Researcher: The target is an SRPBCC domain-containing protein from Actinomycetota: MAENLAALRFTRRYGASLEEVWQVLTDPASISRWLGPPADVDARMRTVEPGRVLELDWTRRGEGGSLVRLELAPDGAGTVLVLDHSRLEARVCMGYFGFWTPRLDRFGAELREGRR

The starting nanobody, numbered sequentially along its chain, is: EVQLVESGGGVVQPGGSLRLSCAASGFTVSNVSMYWYRQAAGIERELIATIYTYGSLRYVDSVKGRFTISRDNSENTMYLQMNSLRAEDTGLYYCARPHPWRWLGYYWGQGTLVTVSS

Structure prediction before any mutation:
Amino acid sequence: MAENLAALRFTRRYGASLEEVWQVLTDPASISRWLGPPADVDARMRTVEPGRVLELDWTRRGEGGSLVRLELAPDGAGTVLVLDHSRLEARVCMGYFGFWTPRLDRFGAELREGRR
Amino acid sequence: EVQLVESGGGVVQPGGSLRLSCAASGFTVSNVSMYWYRQAAGIERELIATIYTYGSLRYVDSVKGRFTISRDNSENTMYLQMNSLRAEDTGLYYCARPHPWRWLGYYWGQGTLVTVSS
Repeated sequence: MAENLAALRFTRRYGASLEEVWQVLTDPASISRWLGPPADVDARMRTVEPGRVLELDWTRRGEGGSLVRLELAPDGAGTVLVLDHSRLEARVCMGYFGFWTPRLDRFGAELREGRR
Repeated sequence: EVQLVESGGGVVQPGGSLRLSCAASGFTVSNVSMYWYRQAAGIERELIATIYTYGSLRYVDSVKGRFTISRDNSENTMYLQMNSLRAEDTGLYYCARPHPWRWLGYYWGQGTLVTVSS
């Protein structure tokens, strides 16, 4: 029988360049501000293609392992970010909708702060 | 194996200068962003300087104009030139890079002690 796993996709458009977006995705000081210090998350790099793809094996207390893929593409002078959180158990999927939404908003704020 | 080894700390009078070094192995210093943090007794570590892979630099306001971060790719070493030192600059200074295989957090050196006292 096929596994009944869930996935979420978020698409965000930012005015910042690919380089700026990549810096905020990979700079631990920036991550601490926009993601927060998630004590129960262990995110290990699976794929790193600078300026294009960050793919993470995502483990959180009380969950099975899942996959987070962040993919960047140019949008004129700005950037499109696509976040795919896949291989989720259905029971935690709605929780991750609430988890990522405000954090992607803070990510946008982080980019504006760094543009000074 | 990734390693970061800080050196150059010591005791100096207010107004003096020190140059800290962060010798790296297991990666090329120009391929990742690198950082200097400091920690005074009883306080959380404070980010004070960053050198990004694209060459841009960032400083906390309290050290702007006094401290300079740089790197030398031929020696695979990052530096922190500290001028016009003040008593409040006293602390343990760490170099860091993004963790080599974890997304969250840093890989840290052992630290080098800077004491500014009259």

Modeller: Every structure and outcome here is computed rather than measured.

Researcher: With that nanobody as the template, does the Y54D, W101R, W103L mutant lose or gain affinity?

Modeller: It loses a great deal of predicted affinity. In the template, binder Y54 rests against target E19, and binder W101 against target R44. Binder W103, in CDR3, nestles among target I31, W34, L35, A43, L54, L56 and W58 and hydrogen-bonds to the target's L25 backbone. The mutant cannot be placed reliably. Leucine may underfill that hydrophobic pocket, but the swaps aren't separated.

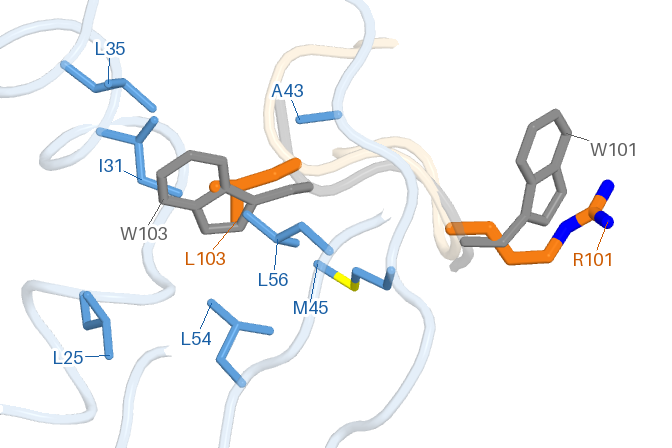
Binder W103L and W101R near target L25, I31, L35 and M45, with old side chains gray, new ones orange and target residues blue. Here and below, any dashes link polar atoms that lie close in one sampled model; the discussion ignores those that don't recur across predictions.

Researcher: Is P100I beneficial, detrimental or neutral?

Modeller: Strongly detrimental, by prediction. Binder P100 only grazes target M45, yet the mutant has no dependable pose. The contacts don't explain this.

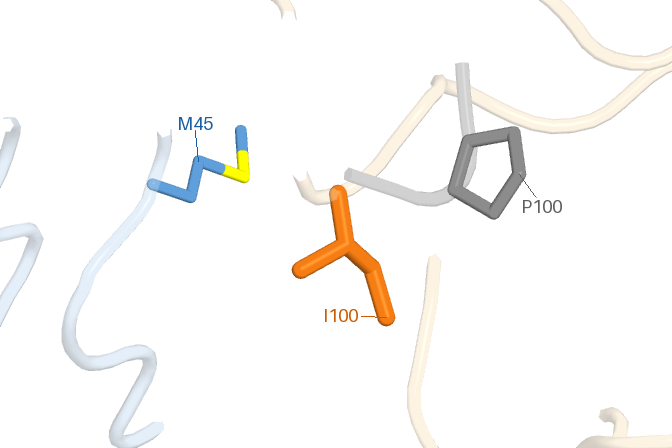
Binder P100I beside target M45.

Researcher: Is the L104G mutant a tighter or looser binder than the template?

Modeller: Tighter, as modelled, so it becomes the template. Binder L104 lies against target L35, P38 and V41, whereas glycine just brushes target P28 and I31. Binder W103 gains contact with target M45 and loses target W58. Glycine's small size and flexibility may let CDR3 settle better.

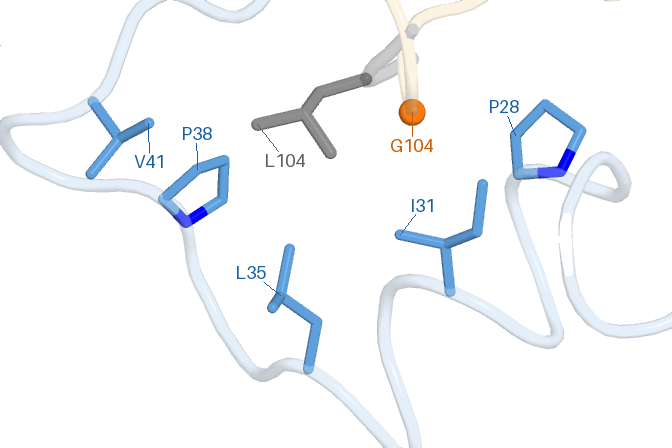
Binder L104G amid target P28, I31, L35, P38 and V41.

Researcher: Does P100Y with W101E strengthen the hold on the target?

Modeller: Yes, predicted binding strengthens, and both swaps join the template. Binder position 100 still only skims target M45. Binder E101 gives up tryptophan's packing against target R44 but keeps the backbone hydrogen bond with target M45. An acid may suit the positive charge nearby, though no salt bridge appears and neither swap is isolated.

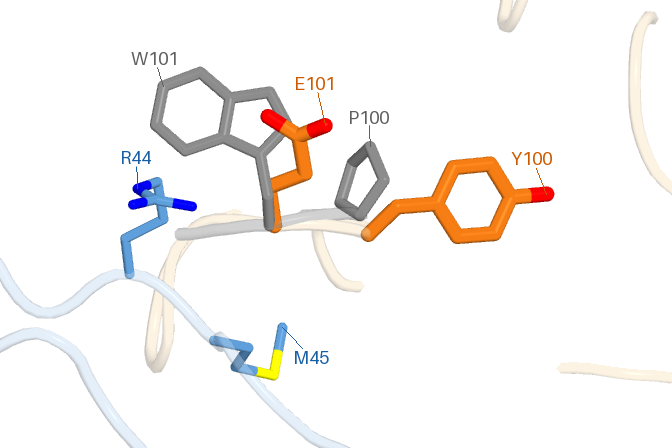
Binder W101E and P100Y beside target R44 and M45.

Researcher: Which way do R58Y, E101Y and G105I shift affinity?

Modeller: Sharply downward, in the prediction. In CDR2, binder R58 sits near the like charge of target R33; tyrosine removes that but finds no lasting contact. Binder Y101 adds packing against target R44, and binder position 105 still grazes target P28. These contacts don't account for the drop.

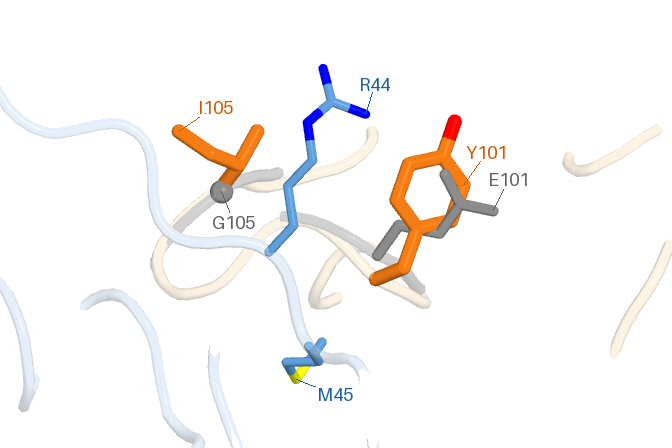
Binder E101Y and G105I, with target R44 and M45.

Researcher: Does the P98L, Y100H, Y106W mutant lose or gain affinity?

Modeller: It is expected to lose heavily. In the template, binder P98 and Y106 both press against target P28, binder Y106 hydrogen-bonds to the target's A29 backbone, and binder Y100 brushes target M45. The mutant's placement is uncertain. Larger side chains might spoil the fit around target P28.

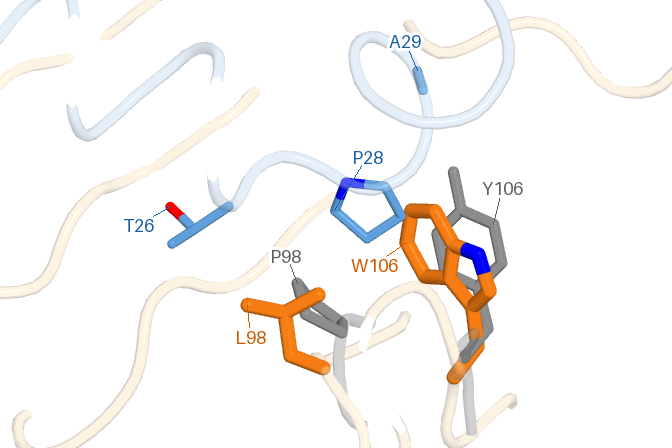
Binder Y106W and P98L near target T26, P28 and A29.

Researcher: How would you label R58Y with Y106L: beneficial, detrimental or neutral?

Modeller: Highly detrimental to computed binding. Binder Y58 again finds no stable partner. Binder L106 still meets target P28 but, lacking a hydroxyl, loses the bond to target A29, while binder W103 loses target M45. The missing bond plausibly matters, though R58Y may contribute.

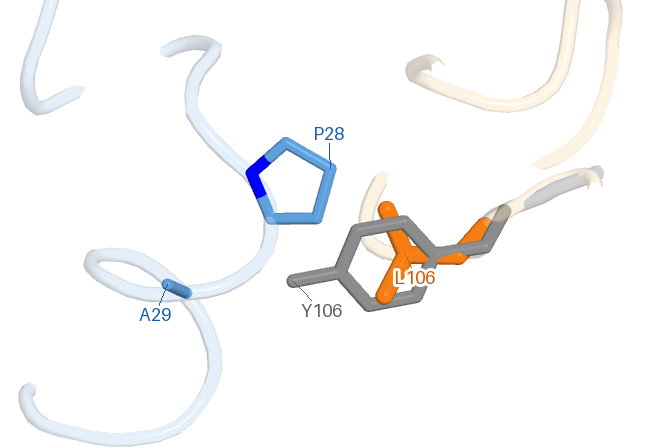
Binder Y106L beside target P28 and A29.

Researcher: Is the S33E, E101L, G104I mutant tighter or looser?

Modeller: Much looser, as predicted. In the template, binder S33 in CDR1 has no consistent contact, binder E101 bonds through its backbone to target M45, and binder G104 skims target P28 and I31. No trustworthy pose emerges for the mutant. Renewed bulk at binder position 104 is one possible cause.

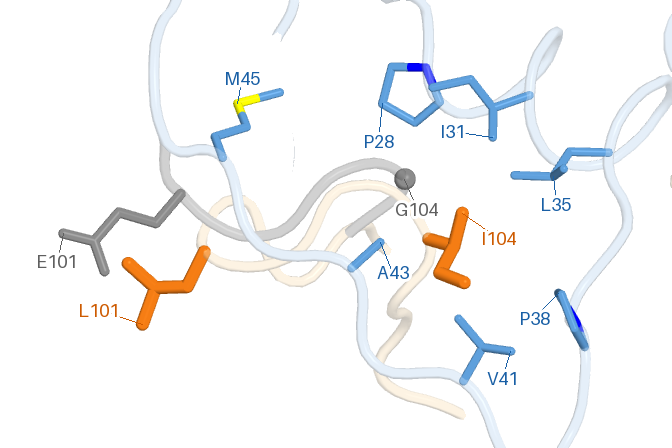
Binder G104I and E101L near target P28, I31, L35 and M45.

Researcher: Do T53W, Y100P and G105A strengthen binding?

Modeller: Yes, modelled binding improves, and this mutant becomes the template. Binder T53 in CDR2 has no regular partner, but tryptophan lies against target E19, W22, P50 and G51 and hydrogen-bonds to the target's E19 backbone. Binder positions 100 and 105 still touch only lightly. New hydrogen bonds link binder Y35 to target Q23 and binder Y106 to target D27. The broad ring spanning helix and loop probably helps, although the swaps arrive together.

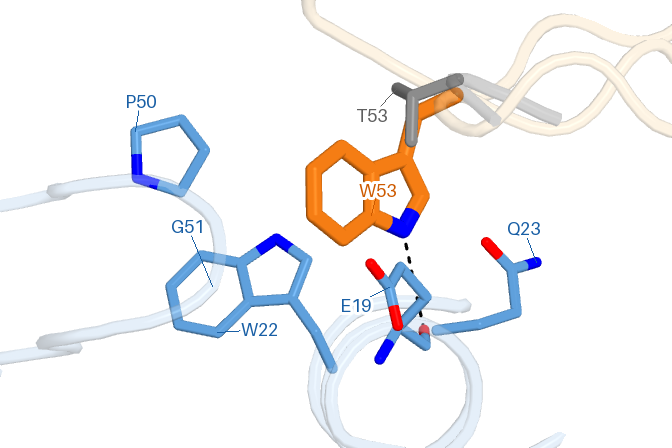
Binder T53W near target E19, W22, P50 and G51, with the old binder laid onto the new pose.

Researcher: Is affinity lost or gained with Y35N, G104L and Y106N?

Modeller: Much predicted affinity is lost. The template's Y35 hydrogen-bonds to target Q23 and D27, and its Y106 to target D27 and A29. The mutant has no reliable pose. Asparagine is polar but may be too short to replace either tyrosine, and binder position 104 regains the leucine that fares worse than glycine earlier.

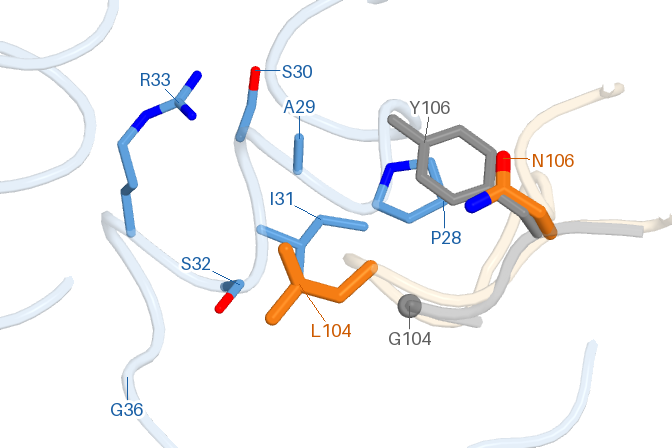
Binder G104L and Y106N near target P28, A29 and I31, with the mutant laid onto the earlier design's pose.

Researcher: Which label fits W53K: beneficial, detrimental or neutral?

Modeller: Severely detrimental, in the prediction. Lysine merely brushes target P50, giving up tryptophan's packing and its bond to the target's E19 backbone. Binder S33 and Y35 also lose hydrogen bonds to target Q23. This lone swap shows that binder W53 matters, presumably because a slender, charged chain cannot cover the same surface.

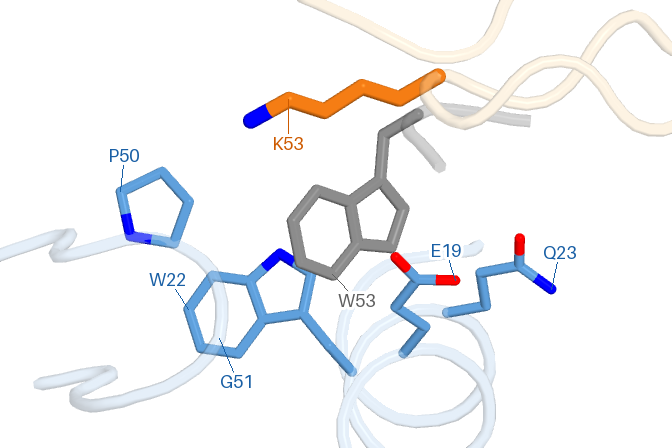
Binder W53K near target E19, W22, Q23, P50 and G51.

Researcher: Does Y54D with E101V give a tighter or looser binder?

Modeller: A far looser one, as computed. Binder D54 still contacts target E19, but now acid faces acid, and binder W53 loses its hydrogen bond there. Binder V101 keeps the backbone bond to target M45 and meets target R44, which binder R102 lets go. Charge repulsion is a reasonable suspect, but either swap could be responsible.

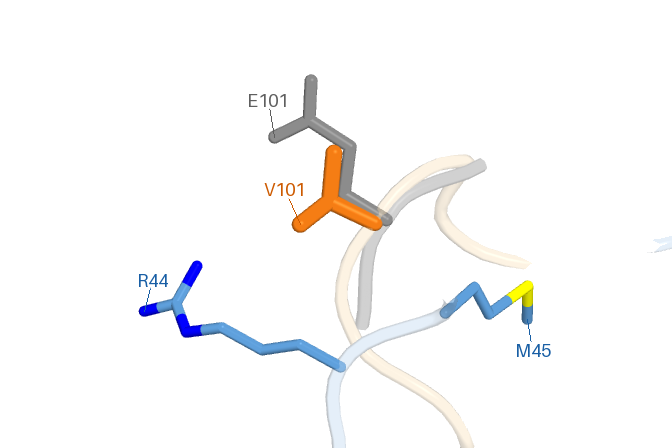
Binder E101V beside target R44 and M45.

Researcher: Does Y35T strengthen the hold?

Modeller: No, predicted binding weakens. Binder Y35 in CDR1 hydrogen-bonds to target Q23 and D27, while threonine makes no lasting contact. Binder W53 also loses target G51. Threonine has a hydroxyl too, so tyrosine's reach seems to be what counts.

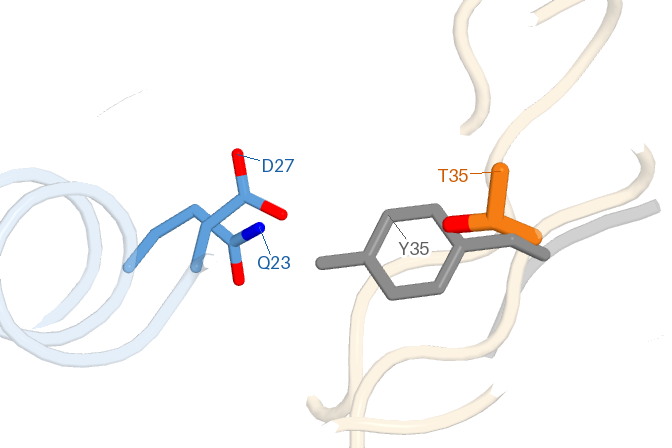
Binder Y35T beside target Q23 and D27.

Researcher: In which direction do W53V and Y106M move affinity?

Modeller: Steeply downward, as modelled. Binder V53 only grazes target W22. Binder M106 keeps contact with target P28 but drops the bonds to target D27 and A29, and binder S33 and Y35 release target Q23. A new salt bridge between binder E101 and target R44 apparently cannot compensate.

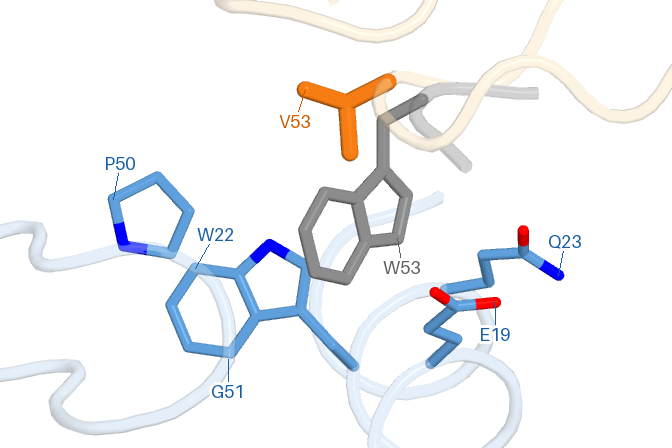
Binder W53V near target E19, W22, Q23, P50 and G51.

Researcher: Does the Y52G, P98L mutant gain or lose affinity?

Modeller: It is predicted to lose a lot. Binder Y52 leans on target Q23, which glycine scarcely reaches. Binder L98 keeps target P28 and adds target T26, but binder Y35 loses target Q23 and binder W53 loses target E19. Removing the ring may unsettle CDR2, though the proline swap could also hurt.

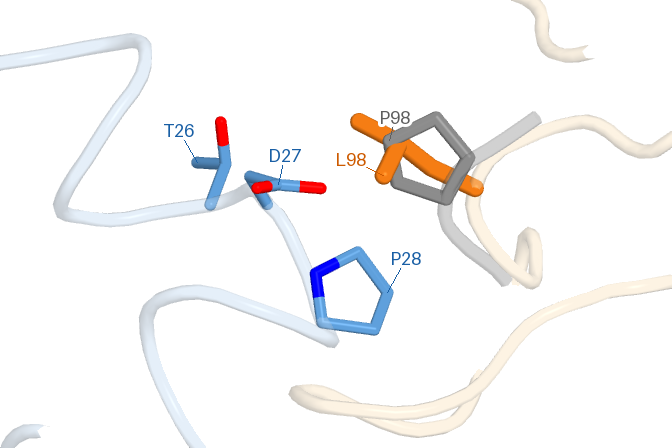
Binder P98L beside target T26, D27 and P28.

Researcher: Are E101H, R102Y and Y106L together beneficial, detrimental or neutral?

Modeller: Detrimental to expected binding. Binder H101 retains the backbone bond with target M45, and binder Y102 rests on target R44 as arginine does. Binder L106 keeps target P28 but loses the hydrogen bonds to target D27 and A29, the likeliest cause, though not an isolated one.

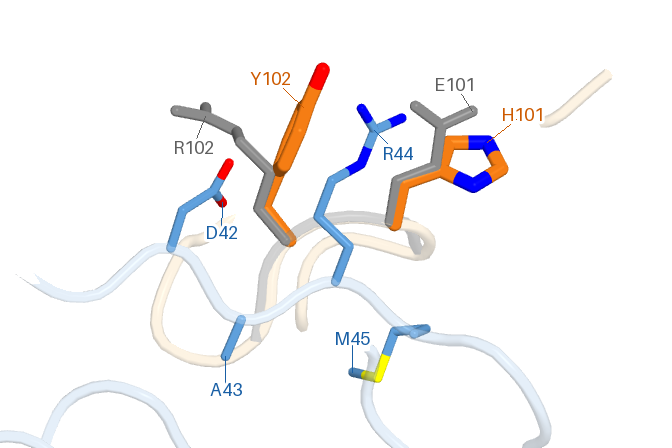
Binder R102Y and E101H along target D42, A43, R44 and M45.

Researcher: Which design ranks best overall?

Modeller: The template carrying T53W, W101E, L104G and G105A, with proline back at position 100. It is predicted to bind far better than the start: EVQLVESGGGVVQPGGSLRLSCAASGFTVSNVSMYWYRQAAGIERELIATIYWYGSLRYVDSVKGRFTISRDNSENTMYLQMNSLRAEDTGLYYCARPHPERWGAYYWGQGTLVTVSS

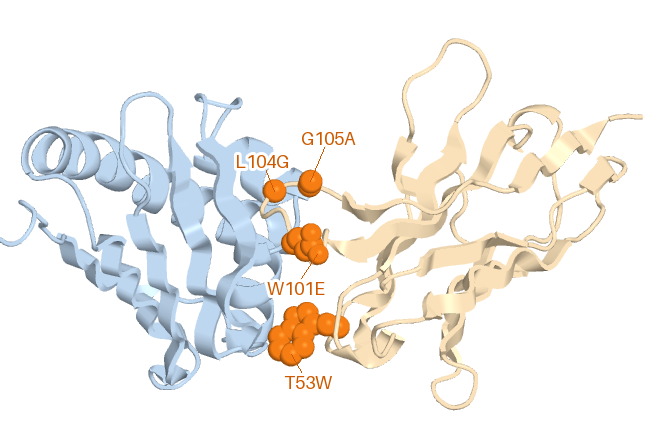
The whole final complex, with the target pale blue, the binder pale orange and side chains that differ from the start as orange spheres.

Researcher: What does this target want from a binder?

Modeller: The predictions favor aromatic side chains that can also hydrogen-bond. Single swaps support binder W53, covering the patch around target W22 and P50, and binder Y35, reaching target Q23 and D27. Contacts and combined swaps point to binder W103 in the hydrophobic pocket and binder Y106 along target D27 to A29, backed by packing from binder Y52, Y54 and P98.

They also favor glycine over leucine at binder position 104, and accept glutamate at 101, whose backbone pairs with target M45. In the binder, they argue against shrinking those aromatics and against isoleucine at 100, and less certainly against an acid at 54 facing target E19.